# Designing a nanobody against a BrnT family toxin

A glutamate stands at the end of a helix, the first of three in a row, with an arginine and a lysine close by. This charged patch belongs to our target, a BrnT family toxin from Methanomicrobia.

Target sequence: MIQISNKTFRYTKTARDQIALYSIDPYWLKERIKEEEWKRKGKTNEFQVSFIRRGAVYTIRVADYEDYILIISIHKTTSRKRIKEVRRGD

Starting nanobody (VHH): QVQLVESGGGLVQAGGSLRLSCAASGITVSSYAMAWYRQDPGKQRALVARIRASGSISYDDSVKGRFTISRDNAKNTVHLQMNSLKPEDTAVYYCNARKPGQEEDYWGQGTQVTVSS

Predicted structure:
């Protein structure tokens, strides 16, 4: 179970490039990730966070470290299939 | 129709306690991220506590150790136990619900908490 409050956020180069590519407000992104459910993926400290915003699904891969959260990558899609999956809670 | 109804607010002396309740209908509280927010006059609503569908809990730093969020799935309610109250805790408190992954959220009408010195 992750501990969300008070950790700083760090970004891979890939994630920073994707923030610029998608014109994402980093403050909004951090707050939205903290609000959301985290699904464990791959390594024991790696998670996926998915949510809908303005007709698109954002899928964020994060790693949870003792002192910070690393945002590994950000994917954005308007796929109807993906939107339906997130609405169903998969 | 989703409804969230807060209760349990009131006037209390500093050092006292209150227990806020949020009765939900139209949703199942265990399937939503449930939260308490506060609003001071002229300010935006600020998070006080959240309990996620997973059971993971977050608190604002100013209330850690004094407030406890909990949910009662059988009664479909969420509670905020407020202990060691201070005058700066005076605000309107709102219940909030958001389904994981979705944008839409729901708000109650609020309950006033007033802490006298």
């Amino acid at each position: 179970m992750i501990q969300i409050s008070n950790k700083t956020f760090r970004y891979t180069k890939t994630a920073r490039d994707q923030i610029a590519l998608y014109s994402i407000d980093p403050y909004w992104l951090k707050e939205r990730i903290k609000e959301e459910e985290w699904k464990r993926k791959g390594k024991t400290n790696e998670f996926q966070v998915s949510f809908i915003r303005r007709g698109a699904v954002y899928t964020i891969r994060v790693a949870d470290y003792e002192d910070y959260i690393l945002i590994i990558s950000i994917h954005k899609t308007t796929s109807r299939k993906r939107i339906k999956e997130v609405r169903r809670g998969d | 129709q989703v409804q969230l109804v807060e209760s349990g607010g009131g006037l209390v002396q500093a050092g006292g306690s209150l227990r806020l309740s949020c009765a939900a209908s139209g949703i199942t509280v265990s399937s939503y991220a449930m939260a308490w927010y506060r609003q001071d006059p002229g300010k935006q609503r600020a998070l006080v506590a959240r309990i996620r569908a997973s059971g993971s809990i977050s608190y604002d730093d100013s209330v850690k150790g004094r407030f406890t969020i909990s949910r009662d799935n059988a009664k479909n309610t969420v509670h905020l136990q407020m202990n060691s109250l201070k005058p700066e805790d005076t605000a309107v408190y709102y219940c909030n619900a958001r389904k994981p992954g979705q944008e839409e959220d729901y708000w109650g009408q609020g309950t006033q908490v007033t802490v006298s010195s």

Residues are numbered sequentially along each chain, without an antibody numbering scheme. Every structure and binding change here is a computational prediction, not an observation. Each variant is built on the running best, initially the starting nanobody, and compared with it. Edits are always to the binder.

## 1. Position 103

Serine in place of Glu103 is predicted to impair binding severely. The CDR3 glutamate lies against target Arg53 and hydrogen-bonds to the backbone of Arg54. Serine yields no reliable model of the complex, perhaps because it lacks both the reach and the charge to suit these arginines.

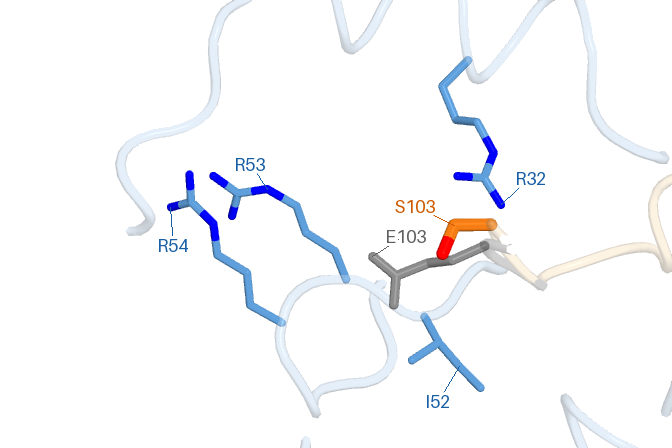
Serine in place of Glu103 near target Arg53 and Arg54, with the old side chain gray, the new one orange and target residues blue. Here and below, any dashes link polar atoms that lie close in one sampled model; some don't hold up in repeat predictions, and the text doesn't count them.

## 2. Position 58

With leucine in place of Ser58, the variant is predicted to bind about as well as the running best. The CDR2 serine only grazes target Ile4, while leucine rests against Ser5. Hydrophobic bulk beside a small polar residue apparently earns little.

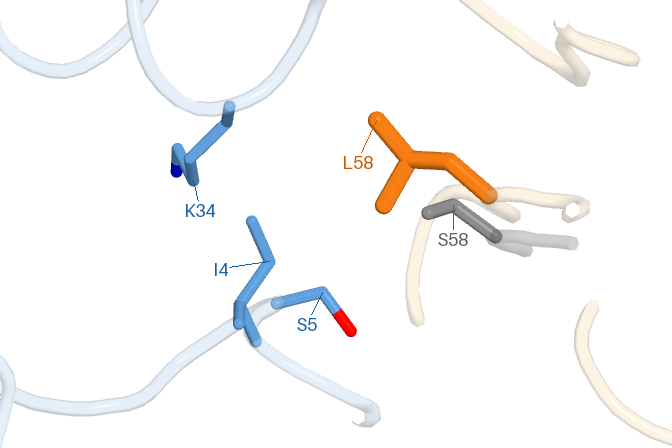
Leucine in place of Ser58, with target Ile4, Ser5 and Lys34.

## 3. Position 54

Here's my read on leucine in place of Ser54: probably no real difference in predicted affinity. This CDR2 serine hydrogen-bonds to target Glu37 through both backbone and side chain. Leucine keeps the backbone bond and substitutes packing for the other, so the hydroxyl looks dispensable.

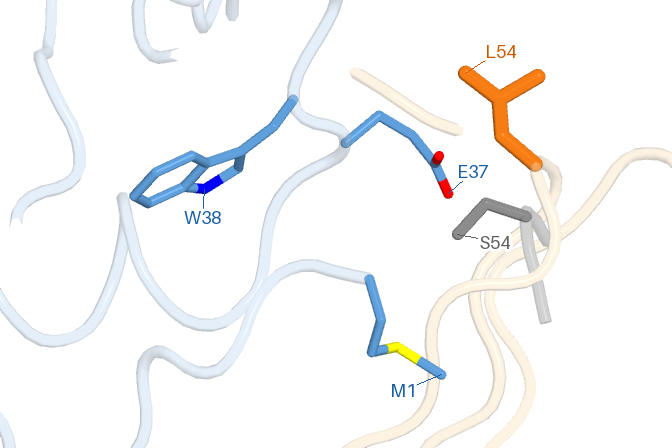
Leucine in place of Ser54, with target Met1, Glu37 and Trp38.

## 4. Position 50

With serine in place of Arg50, predicted affinity sinks below the running best. The CDR2 arginine lies against target Glu35, whereas serine merely brushes Lys34. Binder Tyr37 gains a hydrogen bond to Glu35, but binder Arg52 loses its bond to that residue's backbone, and binder Asp61 its bond to target Asn6. A long, positive side chain seems better suited to this acidic neighbor.

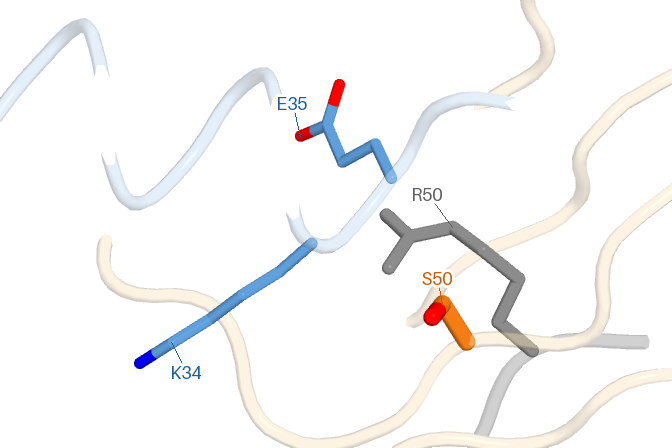
Serine in place of Arg50, with target Lys34 and Glu35.

## 5. Position 58

With aspartate in place of Ser58, the binder's predicted hold tightens. Aspartate settles against target Ser5, although binder Arg52 loses its bond to the Glu35 backbone. Leucine reaches Ser5 too without benefit, so the short, polar carboxylate may matter more than the packing. This variant becomes the running best.

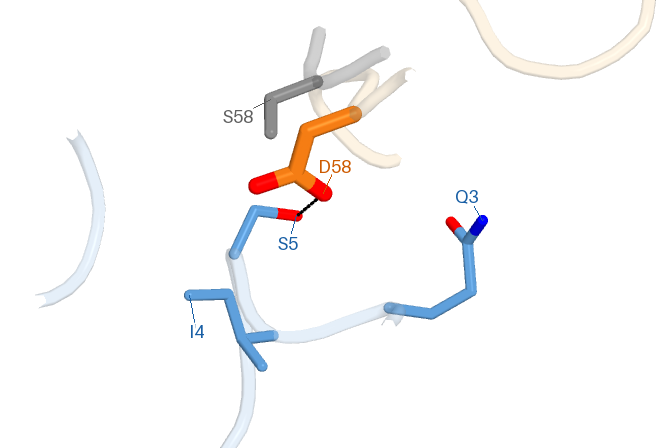
Aspartate in place of Ser58, with target Gln3, Ile4 and Ser5.

## 6. Position 102

Asparagine in place of Gln102 has essentially no effect on predicted binding. Both residues bond to target Arg32 through their CDR3 backbone. The shorter amide also touches target Arg87 and bonds to its backbone, as binder Lys99 now does too. These added contacts bring no clear gain, and glutamine stays.

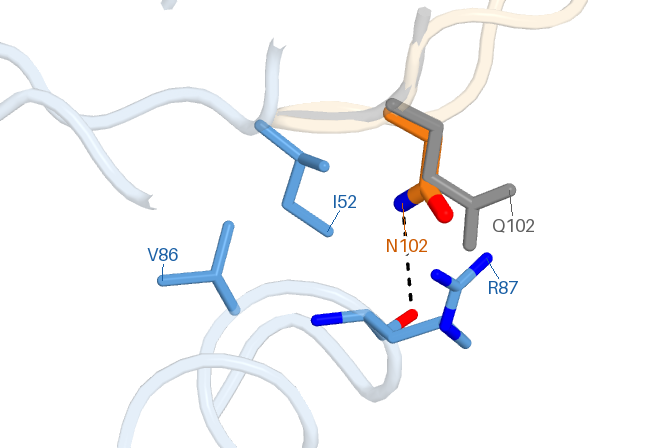
Asparagine in place of Gln102, with target Ile52, Val86 and Arg87.

## 7. Position 98

With aspartate in place of Arg98, the variant is expected to bind far worse than the running best. The CDR3 arginine forms a salt bridge with target Glu35, despite the like charge of target Arg32 nearby. Aspartate gives no dependable binding pose, plausibly because it turns attraction to Glu35 into repulsion.

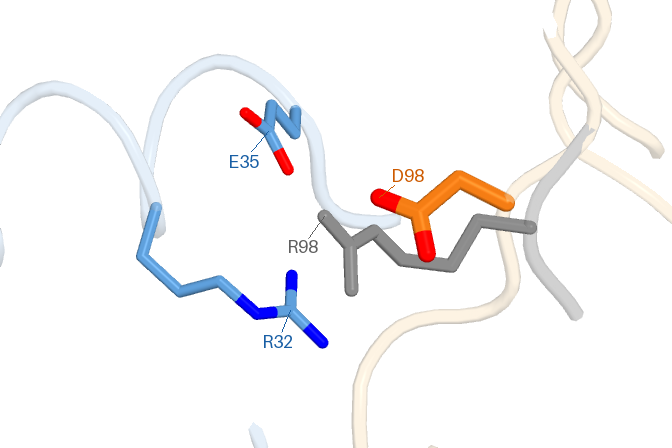
Aspartate in place of Arg98, laid onto the earlier design's pose, with target Arg32 and Glu35.

## 8. Positions 50 and 102

My read on lysine in place of Arg50 with leucine in place of Gln102: probably a large loss in predicted affinity. The originals contact target Glu35 and Arg32, respectively, and the variant cannot be placed reliably. Lysine keeps the charge but lacks arginine's flat guanidinium group, while leucine removes a polar amide. Either edit could be responsible.

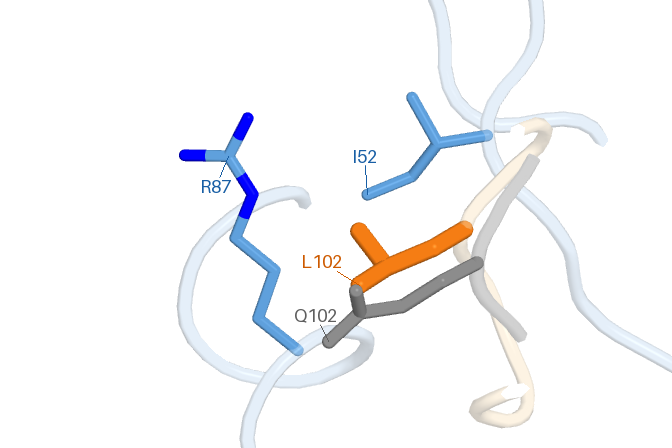
Leucine in place of Gln102, with target Ile52 and Arg87.

## 9. Positions 57 and 100

With arginine in place of Ile57 and leucine in place of Pro100, computed affinity falls far below the running best. Ile57 in CDR2 bonds through its backbone to target Gln3, and Pro100 in CDR3 sits against target Glu37. No convincing complex emerges. Losing proline's rigidity could reshape the loop, but the edits cannot be separated.

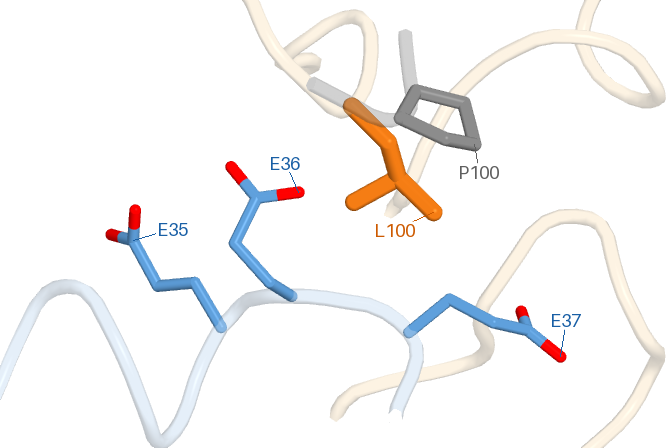
Leucine in place of Pro100, with target Glu35, Glu36 and Glu37.

## 10. Positions 59 and 99

With leucine in place of Tyr59 and asparagine in place of Lys99, the predicted hold loosens sharply, leaving the pose uncertain. Tyr59 in CDR2 bonds to target Ser5 through its backbone, and Lys99 in CDR3 hardly reaches target Arg87. These modest contacts do not explain so large a loss.

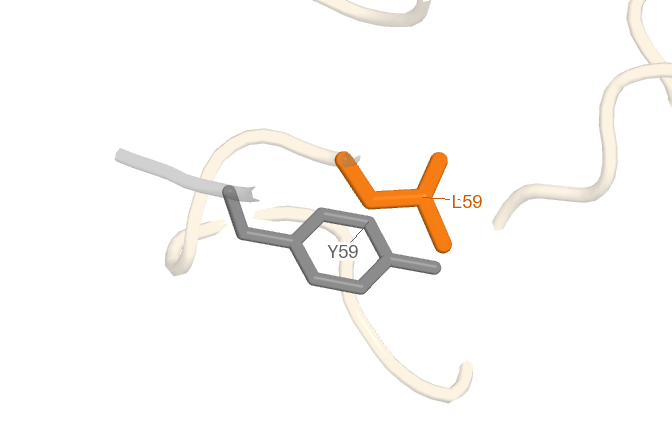
Leucine in place of Tyr59, with no target residue near enough to draw.

## 11. Position 33

Isoleucine in place of Ala33 improves predicted binding. The CDR1 alanine scarcely meets target Glu35, whereas isoleucine packs against Glu36 and Glu37. Binder Arg50 also gains a bond to the target's Lys34 backbone, and binder Arg98 leans on target Arg32. Glutamates have nonpolar stems, and the branched side chain probably fills space beside them. The edit joins Asp58 in the running best.

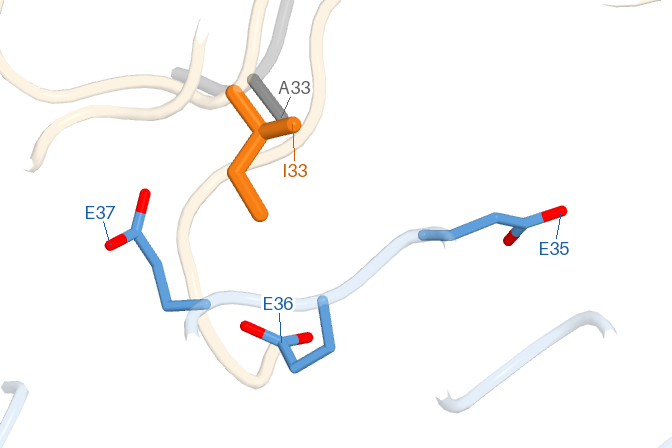
Isoleucine in place of Ala33, with target Glu35, Glu36 and Glu37.

## 12. Positions 50 and 54

With asparagine in place of Arg50 and leucine in place of Ser54, the variant is predicted to bind much worse than the running best. Asparagine gives up the bond to target Lys34 and only skims Glu35. Leucine again trades a side-chain bond to Glu37 for packing. Binder Arg98 gains a salt bridge with target Glu36, but binder Ile33 leaves Glu37. Since leucine alone was neutral earlier, losing Arg50 is the likelier cause.

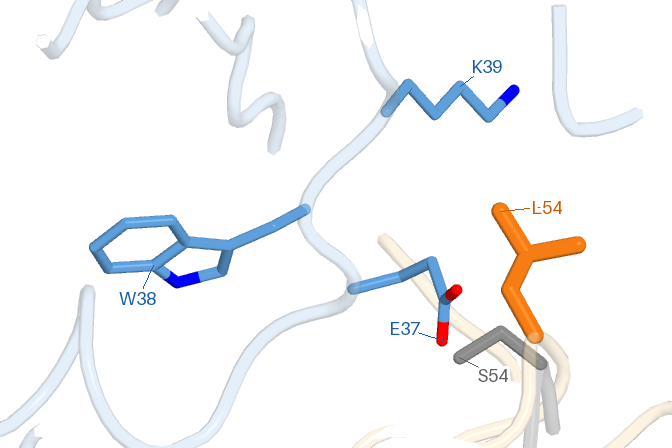
Leucine in place of Ser54, with target Glu37, Trp38 and Lys39.

## 13. Positions 53 and 102

My read on lysine in place of Ala53 with tyrosine in place of Gln102: probably a gain in predicted affinity. Both positions keep their backbone bonds, to target Glu37 and Arg32 respectively. The CDR2 lysine adds packing against Glu37, bringing positive charge to an acidic patch. Tyrosine packs against target Arg87, and aromatic rings often suit arginine. Neither edit can claim the credit alone, and both are carried forward.

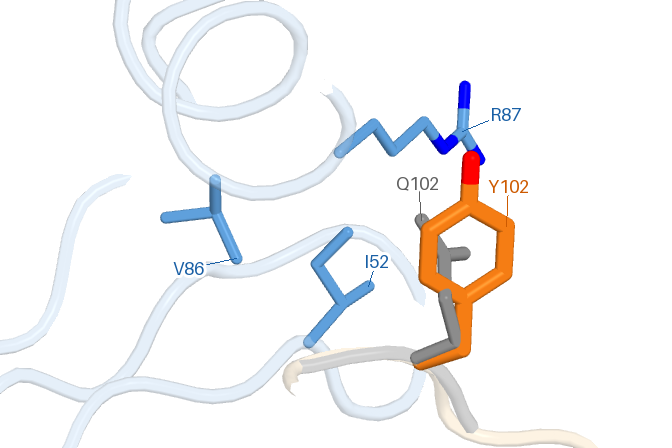
Tyrosine in place of Gln102, with target Ile52, Val86 and Arg87.

## 14. Positions 56 and 102

With methionine in place of Ser56 and alanine in place of Tyr102, modelled affinity stays level with the running best. The CDR2 serine has only a glancing contact with target Ile2, while methionine nestles against Ile2 and Trp38. Alanine keeps the backbone bond to target Arg32 but loses the Arg87 packing. The changes may cancel, or neither may matter much. Neither is kept.

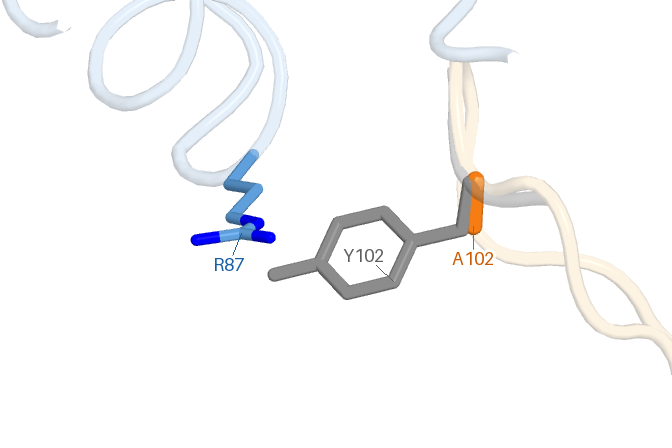
Alanine in place of Tyr102, with target Arg87.

## 15. Positions 58 and 101

With glutamate in place of Asp58 and methionine in place of Gly101, the predicted hold loosens greatly. In the running best, Asp58 bonds to the backbone of target Ile4, and the backbone of Gly101 in CDR3 bonds to target Glu36 and the Ile52 backbone. The variant has no trustworthy pose. Methionine may crowd this close approach, though the longer acid could also contribute.

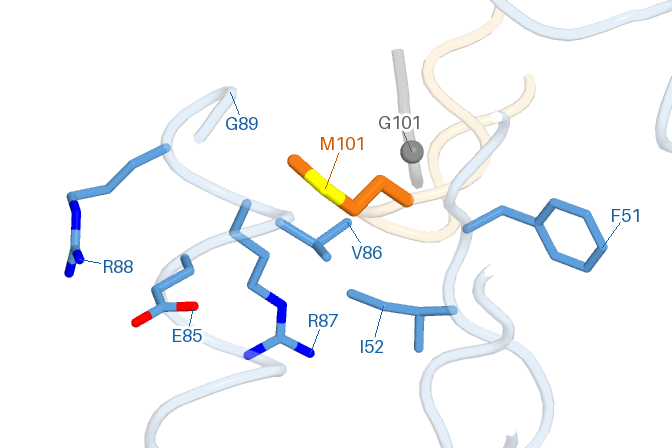
Methionine in place of Gly101, laid onto the earlier design's pose, with target residues including Phe51, Ile52 and Val86.

## 16. Position 50

Proline in place of Arg50 severely impairs predicted binding, and no credible complex is found. Proline cannot reproduce arginine's long reach to target Glu35. It also lacks a backbone hydrogen-bond donor, so it may disturb the binder's own fold.

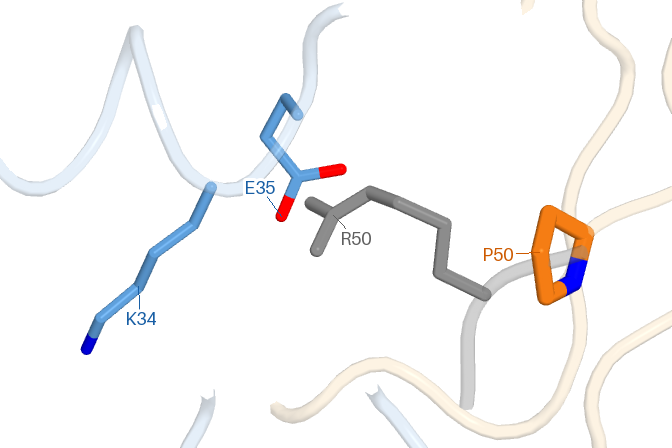
Proline in place of Arg50, with target Lys34 and Glu35.

## 17. Position 101

With serine in place of Gly101, the variant is expected to bind far worse than the running best. Serine keeps the bonds to target Glu36 and Ile52 and adds one to the backbone of target Ser50, while binder Glu103 loses its bond to the target's Arg54 backbone. The contacts hardly explain the size of the drop. Perhaps even a small side chain strains a loop shaped around glycine.

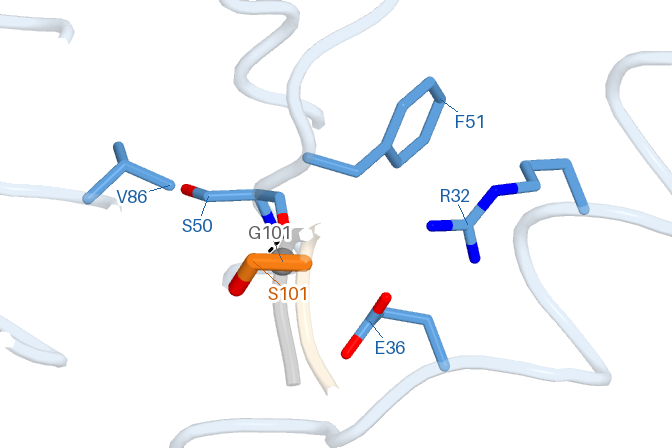
Serine in place of Gly101, with target residues including Glu36, Ser50 and Phe51.

## What this target wants

The overall best is variant 13, carrying Ile33, Lys53, Asp58 and Tyr102. It is predicted to bind far better than the start, with a confidently modelled interface.

Final sequence: QVQLVESGGGLVQAGGSLRLSCAASGITVSSYIMAWYRQDPGKQRALVARIRKSGSIDYDDSVKGRFTISRDNAKNTVHLQMNSLKPEDTAVYYCNARKPGYEEDYWGQGTQVTVSS

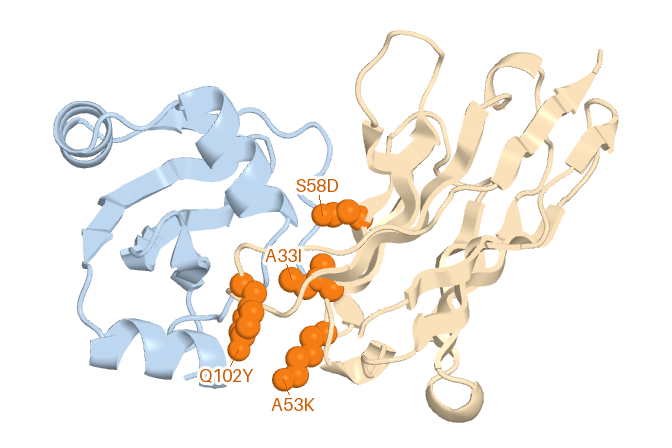
The final complex, with the target pale blue, the binder pale orange and the side chains that differ from the start as orange spheres.

The predictions favor a binder that surrounds the target's Glu35–Glu37 stretch with positive and closely packed side chains. Binder Arg98 supplies the salt bridge to Glu35, Arg50 lies against it, and Arg52 bonds to the neighboring backbone. A branched hydrophobic residue suits position 33. In CDR3, glycine at 101 lets the backbone meet the target's strand at Ile52, and glutamate at 103 suits target Arg53 and Arg54.

Near the target's N-terminus, the predictions favor aspartate at binder position 58. They also favor Lys53 and Tyr102 as a pair, although position 102 accepts other residues and position 54 tolerates leucine.

They argue against replacing binder Arg50, reversing the charge at 98, shrinking Glu103 to serine or adding a side chain at 101. Ile57, Tyr59, Lys99 and Pro100 are safest left alone, though they were changed only in pairs. An extra contact does not by itself promise a predicted gain.